The target is a DUF952 domain-containing protein from Alphaproteobacteria.

Target sequence: MIENTPEFVYRLASAEEWRQAQETGALPRRDIDVKDGYFHLSTREQALKTARLHFAGATDLVALEIPLAAIADKVKFELAPKRGEAFPHYHGDLLSSHVRKAIRLEPNGAAFSFGGDQ

Starting minibinder sequence: NSERRYIRRFLEAMLERVEESPSPERIWNFGVALKQLAEENPEYARELRSLLRQIQRAYRRYRHNPAILRFELREIINYYIYLFQ

A model of the two together, with the target as the first chain:
Amino acid sequence: MIENTPEFVYRLASAEEWRQAQETGALPRRDIDVKDGYFHLSTREQALKTARLHFAGATDLVALEIPLAAIADKVKFELAPKRGEAFPHYHGDLLSSHVRKAIRLEPNGAAFSFGGDQ
Amino acid sequence: NSERRYIRRFLEAMLERVEESPSPERIWNFGVALKQLAEENPEYARELRSLLRQIQRAYRRYRHNPAILRFELREIINYYIYLFQ
């Protein structure tokens, strides 16, 4: 039995998406979320690689930190074979009130790091 | 046949994650992924659960030495990649 259940999961968003969600109360679904029927979330390390793979060069990227306990009843960790991992998929509406804090992802070449950890 | 190839490709990708970092988060995630993979592929569940137990033992033994942990996990996972050849 592995004991290190993640305390948090993350939603990558632009700063503008987060600003709008704070006004409306809800995070928007992207095309892939609509297609698949759930919000695509990440663990901490998964978020960094997802940012590198899909958001390279972005200067306004944030990781929205969400306590897993707040949404656990609708989260499923599902296999992503190309990544060799299971990813958290959230089957509810993702609300701004679910977000504990927004952490800037700082670009470093093609990679990213969490802001304030430098 | 096709299940074996799917499992082998999954394990190859998992090995890439080990080579990047054998972090506690990734070890936890491998546990979740391998349990789910065993559920989806009952013909190979015994082997996949054995792989998981070996990963967990290696982690408990070497969690404070990432270089050794990486080496041990590489050896364990490569054996199972060969097994699913």
């Amino acid at each position: 039995m592995i004991e290190n259940t993640p305390e948090f999961v993350y939603r990558l968003a632009s700063a503008e998406e987060w600003r709008q969600a704070q006004e409306t109360g809800a995070l928007p679904r992207r095309d892939i979320d609509v297609k698949d029927g759930y919000f695509h979330l990440s663990t901490r390390e998964q978020a960094l690689k997802t940012a590198r793979l899909h958001f390279a060069g972005a200067t306004d990227l944030v990781a929205l930190e969400i306590p897993l306990a707040a949404i656990a009843d609708k989260v499923k960790f599902e296999l992503a074979p190309k990544r060799g991992e299971a990813f958290p998929h959230y089957h509810g509406d993702l609300l701004s009130s679910h977000v504990r804090k927004a952490i800037r992802l700082e670009p470093n070449g093609a990679a990213f790091s969490f802001g304030g950890d430098q | 046949n096709s299940e074996r190839r799917y499992i082998r490709r999954f394990l190859e990708a998992m090995l890439e994650r080990v080579e990047e970092s054998p972090s506690p988060e990734r070890i936890w995630n491998f546990g979740v992924a391998l349990k789910q993979l065993a559920e989806e592929n009952p013909e190979y569940a015994r082997e996949l659960r054995s792989l998981l137990r070996q990963i967990q033992r290696a982690y408990r033994r070497y969690r404070h030495n990432p270089a050794i942990l990486r080496f041990e996990l590489r050896e364990i996972i490569n054996y199972y990649i060969y097994l699913f050849q």

All structures and outcomes described here are computed predictions, and none has been measured experimentally.

The first variant changes W to V at position 28 and N to R at position 29 of the starting binder, the initial reference. In helix 2, W28 lies against target N4, T5, P6 and F77 and hydrogen-bonds to T5, while N29 contacts target E85 and A86, hydrogen-bonding to the A86 backbone. With these changes, the modelled complex seems far more loosely bound. No reliable pose emerges. Lost aromatic surface, crowding by arginine or both could be responsible.

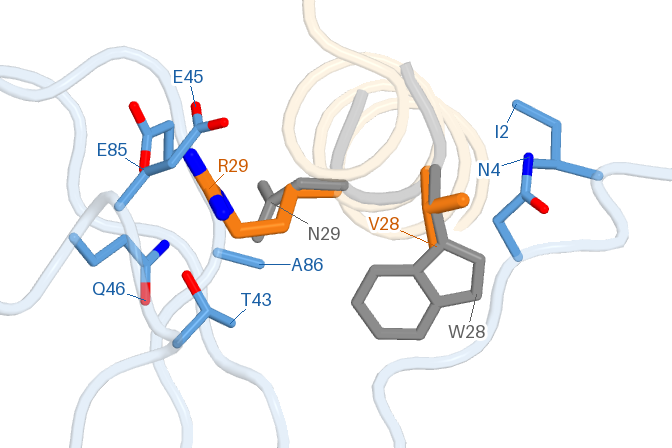
W to V at position 28 and N to R at position 29, overlaid on the reference pose, with old side chains gray, new ones orange and target residues, including N4, E85 and A86, blue. The close-ups each come from a single predicted structure, whose polar contacts are dashed; only those that persist from model to model count as bonds in the text.

The next variant changes E to R at position 19, a helix 1 site without persistent target contact. This sequence is predicted to bind much more loosely. Arginine makes no lasting contact either, but binder E25 trades target T43 for P6. The effect appears indirect, and the contacts do not explain its size.

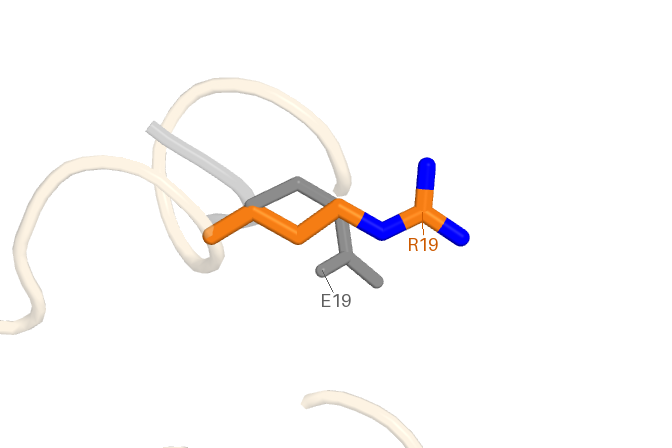
E to R at position 19, with no target residue near enough to draw.

Binder P24, early in helix 2, only grazes target N4. Changing P to G at position 24 probably leaves the binder much less tightly bound, according to the prediction. Glycine also grazes N4, while hydrogen bonds shift elsewhere and binder W28 loses its bond to target T5. Added flexibility may matter in this particular sequence, but the local contacts offer no clear cause.

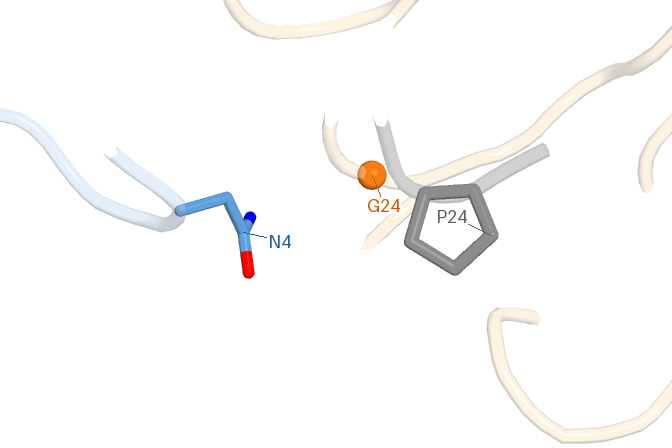
P to G at position 24, beside target N4.

Changing R to Y at position 9 replaces a helix 1 residue that brushes target P81. Relative to the reference, predicted binding deteriorates. Tyrosine rests against target P81 and K82, but binder E25 loses its hydrogen bond to the target R44 backbone. The added packing apparently fails to offset what is lost.

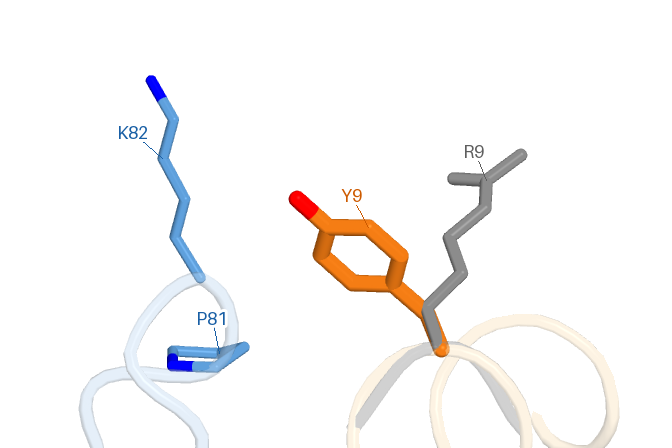
R to Y at position 9, with target P81 and K82.

A change of K to E at position 35 reverses a helix 2 charge that has no stable target partner. The computed outcome for engagement of the target is a loss. Glutamate finds no partner either, and binder F10 loses contact with target E85, as W28 loses its hydrogen bond to target T5. Extra negative charge may suit this acidic surface poorly, although no direct repulsion is seen.

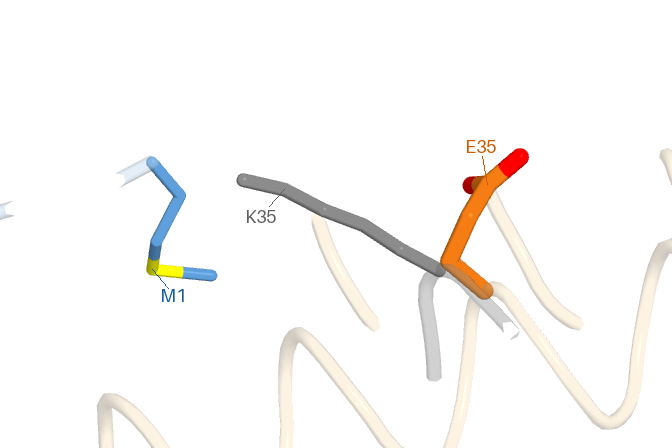
K to E at position 35, near target M1.

Another variant combines R to Q at position 9 with E to L at position 25. Binder R9 skims target P81, whereas E25 hydrogen-bonds to target T43 and the backbone of R44 and E45, despite the like charge of E45. In predicted binding, the variant underperforms the reference. Q9 stays peripheral, and L25 lies against target P6 and T43. Leucine cannot reproduce the carboxylate's hydrogen bonds, a plausible cost, though neither change is isolated.

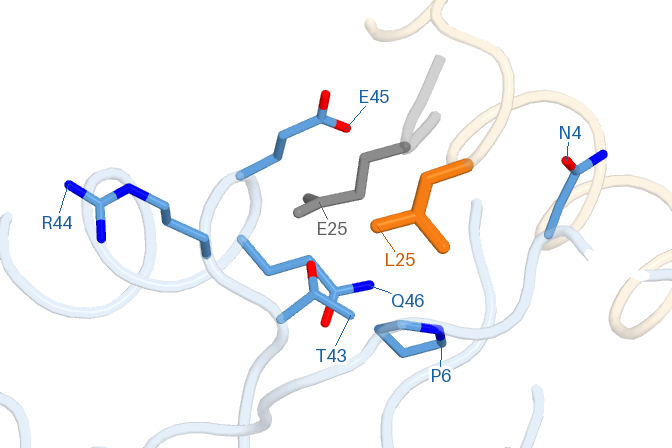
E to L at position 25, with target P6, T43, R44 and E45.

The change of E to L at position 25 is next paired with V to H at position 32, replacing the hydrogen-bonding glutamate and a helix 2 valine that lightly touches target F77 and A86. With this pair, the complex seems far more loosely bound in the prediction. The binder cannot be placed with confidence. A larger, polar residue beside F77 may compound the loss of the glutamate's bonds.

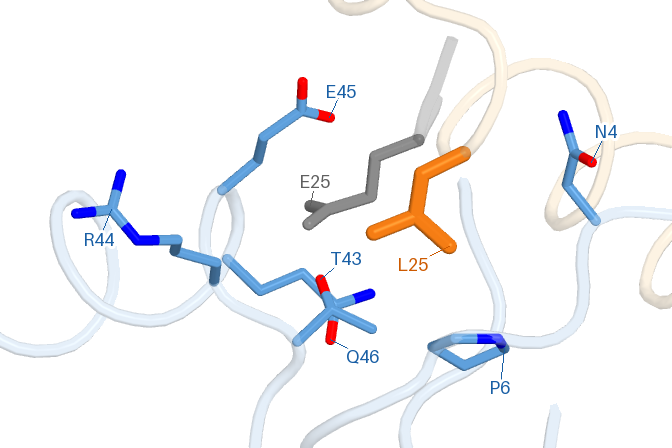
E to L at position 25, near target N4, P6 and T43 to Q46.

The following variant changes P to K at position 24 and Q to H at position 36, where the binder grazes target N4 and contacts target L79, respectively. The resulting sequence is expected to bind more loosely. K24 settles against N4, and H36 keeps L79 while hydrogen-bonding to the target F77 backbone, but binder W28 loses its bond to target T5. These mixed shifts do not readily explain the decline.

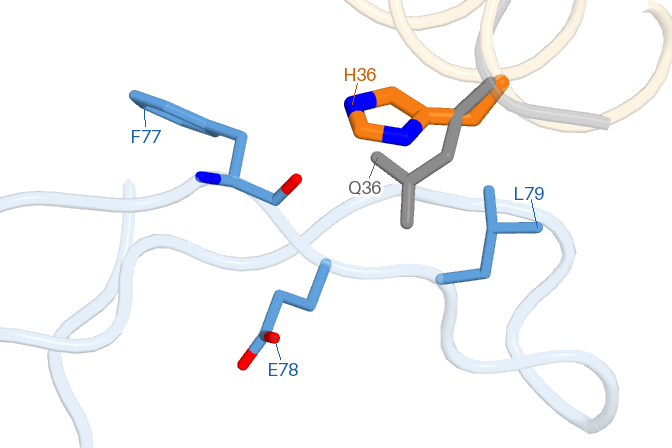
Q to H at position 36, with target F77, E78 and L79.

Next come W to F at position 28 and K to M at position 35. The tryptophan covers target N4, T5, P6 and F77, and the lysine has no regular partner. The prediction is that these changes leave the binder holding the target more tightly, and the variant becomes the reference. F28 covers the same patch without the T5 hydrogen bond, both new residues reach target I2, and binder N29 gains a hydrogen bond to target T43. Hydrophobic burial of I2 is a likely benefit, though neither change can be credited alone.

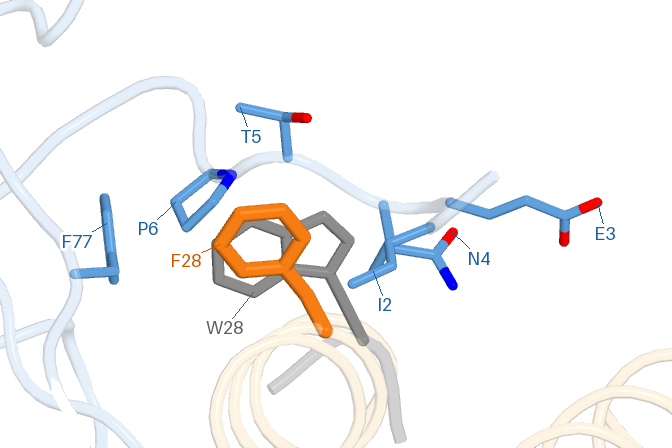
W to F at position 28, with target I2 to P6 and F77.

Changing R to A at position 26 removes a helix 2 side chain that forms salt bridges with target E45 and E85. Relative to the reference, computed binding improves, and the change is carried forward. Alanine scarcely reaches E85, but binder R17 now pairs with E45 and E85 and no longer sits near the positive target K49. Binder M14 also meets target G84. The arginines may have been competing for the same acidic patch.

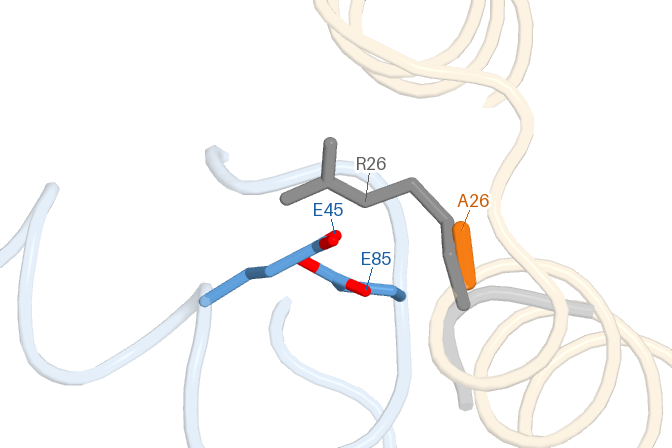
R to A at position 26, beside target E45 and E85.

The change of P to G at position 24 recurs in this new reference, where proline rests against target N4 and makes a backbone hydrogen bond to it. The predicted outcome is essentially no change in engagement, so the reference stands. Glycine keeps only a light touch on N4, suggesting that this contact is dispensable. The large penalty seen earlier evidently depends on the surrounding sequence.

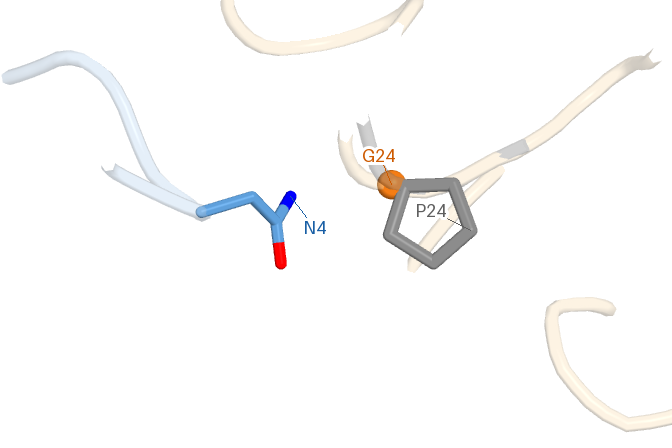
P to G at position 24, with target N4.

A further variant changes F to I at position 30 and E to V at position 72. Binder F30 in helix 2 contacts target E85, while E72 in helix 4 has no sustained target contact. This variant's modelled binding outperforms the reference, and both changes are kept. I30 still contacts E85 and V72 remains unengaged, so the contacts neither explain the gain nor assign it to either change.

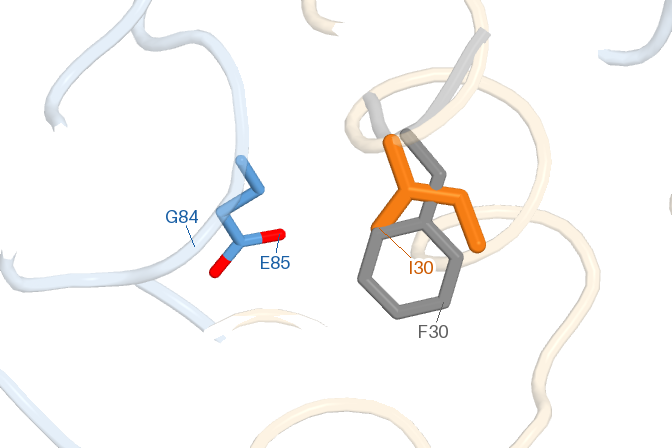
F to I at position 30, near target G84 and E85.

The next pair is F to I at position 10 and Q to V at position 36. Binder F10 in helix 1 lies on target L79 and G84, and Q36 contacts L79 and hydrogen-bonds to its backbone. With these changes, the computed complex seems about as tightly bound, and the reference is retained. I10 meets target L79 and P81, V36 hardly reaches the target, and binder A33 and L37 lose L79. Some packing around L79 thus appears negotiable.

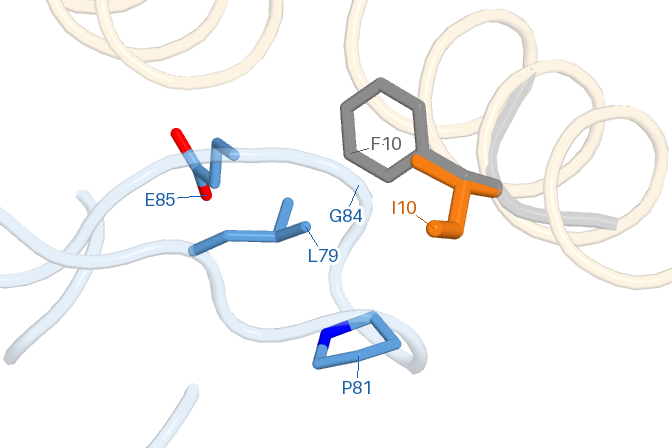
F to I at position 10, with target L79, P81, G84 and E85.

A change of R to Y at position 17 replaces the helix 1 residue that forms salt bridges with target E45 and E85. The sequence containing it is predicted to bind far more loosely. Tyrosine contacts and hydrogen-bonds to E85, but the salt bridges are gone. A neutral side chain probably cannot stand in for a positive charge between these carboxylates.

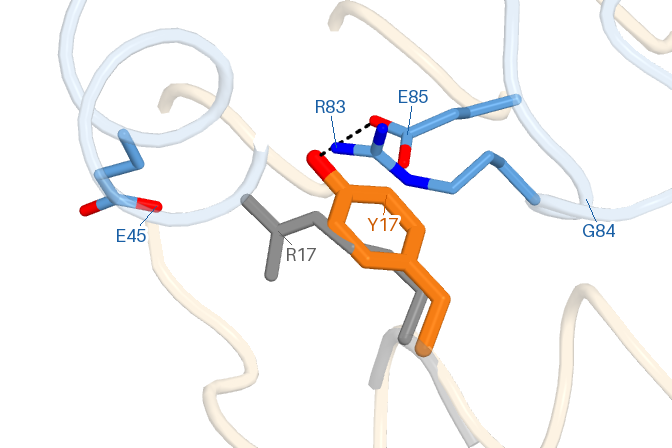
R to Y at position 17, with target E45 and R83 to E85.

Binder N29 hydrogen-bonds to target T43, contacts E85 and shares a backbone-to-backbone hydrogen bond with A86. Changing N to H at position 29 is expected to leave the binder much less tightly attached. Histidine hydrogen-bonds to target T43, Q46 and the A86 backbone, yet binder M14, E20 and E25 lose packing against target G84, K49 and R44, respectively. The larger ring may gain its contacts by disturbing the wider fit.

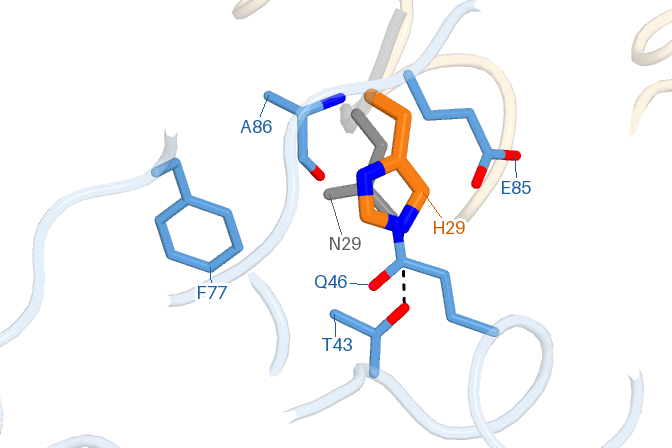
N to H at position 29, with target T43, Q46, E85 and A86.

Changing A to K at position 33 alters a helix 2 residue nestled against target L79, E85 and A86. Relative to the reference, predicted binding deteriorates sharply. No dependable pose is found. The site probably has too little room for lysine, despite the nearby negative charge.

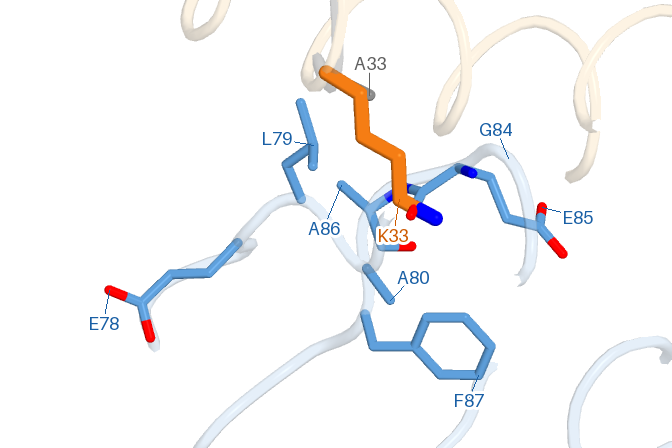
A to K at position 33, overlaid on the reference pose near target L79, E85 and A86.

Another variant joins N to R at position 29 with M to Q at position 35. The asparagine engages target T43, E85 and A86, and the methionine lies against target I2. The modelled outcome for engagement is a large loss. The binder's placement is uncertain. Although the changes are not separated, every larger residue tried at position 29 accompanies a steep decline, which suggests limited space there.

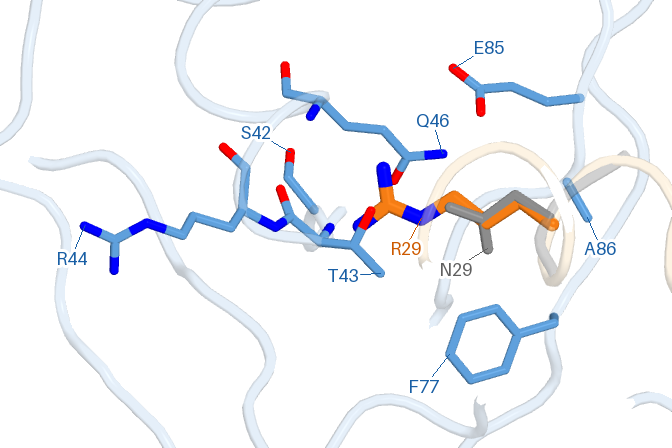
N to R at position 29, overlaid on the reference pose near target T43, Q46, E85 and A86.

In helix 3, a change of Q to W at position 56 enlarges a residue that just reaches target M1 and I2. The variant's predicted binding parallels the reference, which stays in place. Tryptophan lies more fully against M1 and I2, but packing at a possibly mobile chain end may be worth little.

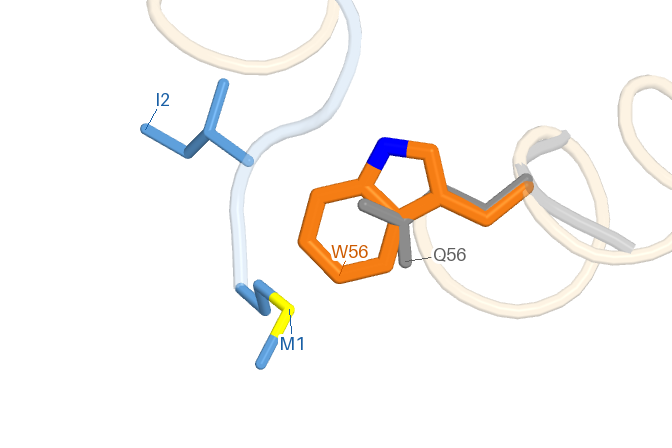
Q to W at position 56, beside target M1 and I2.

A change of V to K at position 32 replaces a valine that now sits against target F77 and A86. With lysine there, the modelled complex seems far more loosely bound. No trustworthy pose results, plausibly because a long, charged side chain suits this compact hydrophobic site poorly.

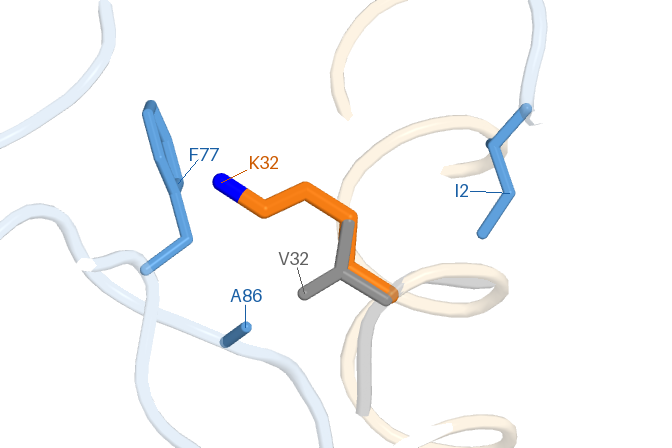
V to K at position 32, overlaid on the reference pose near target I2, F77 and A86.

The best design overall carries R to A at position 26, W to F at position 28, F to I at position 30, K to M at position 35 and E to V at position 72. It is predicted to bind far better than the starting binder, with a confidently modelled interface.

Final sequence: NSERRYIRRFLEAMLERVEESPSPEAIFNIGVALMQLAEENPEYARELRSLLRQIQRAYRRYRHNPAILRFVLREIINYYIYLFQ

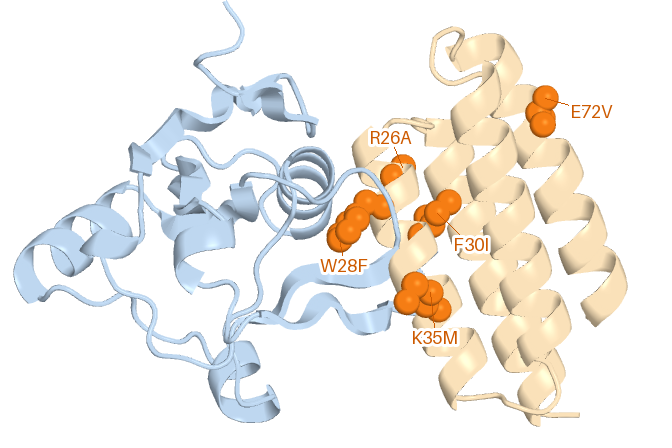
The whole final complex, with the target pale blue, the binder pale orange and side chains that differ from the start as orange spheres.

The predictions favor an interface carried by binder helix 2 and supported by helix 1. Its nonpolar part pairs phenylalanine at position 28, over target I2, N4 to P6 and F77, with methionine at 35, also on I2. Small, uncharged residues appear best at binder positions 32 and 33, against target F77, L79 and A86. Binder positions 10 and 36 tolerate a joint change, and position 56 accepts extra bulk without benefit.

Among polar contacts, the predictions favor arginine at binder position 17, paired with target E45 and E85, and alanine in place of another arginine at 26. They also favor a compact asparagine at 29 and, less certainly, glutamate at 25, both hydrogen-bonding around target T43. They disfavor larger residues at binder position 29, lysine at 32 or 33, tyrosine at 9 or 17, and the charge reversals tried at 19 and 35. Added contacts alone do not ensure tighter predicted binding.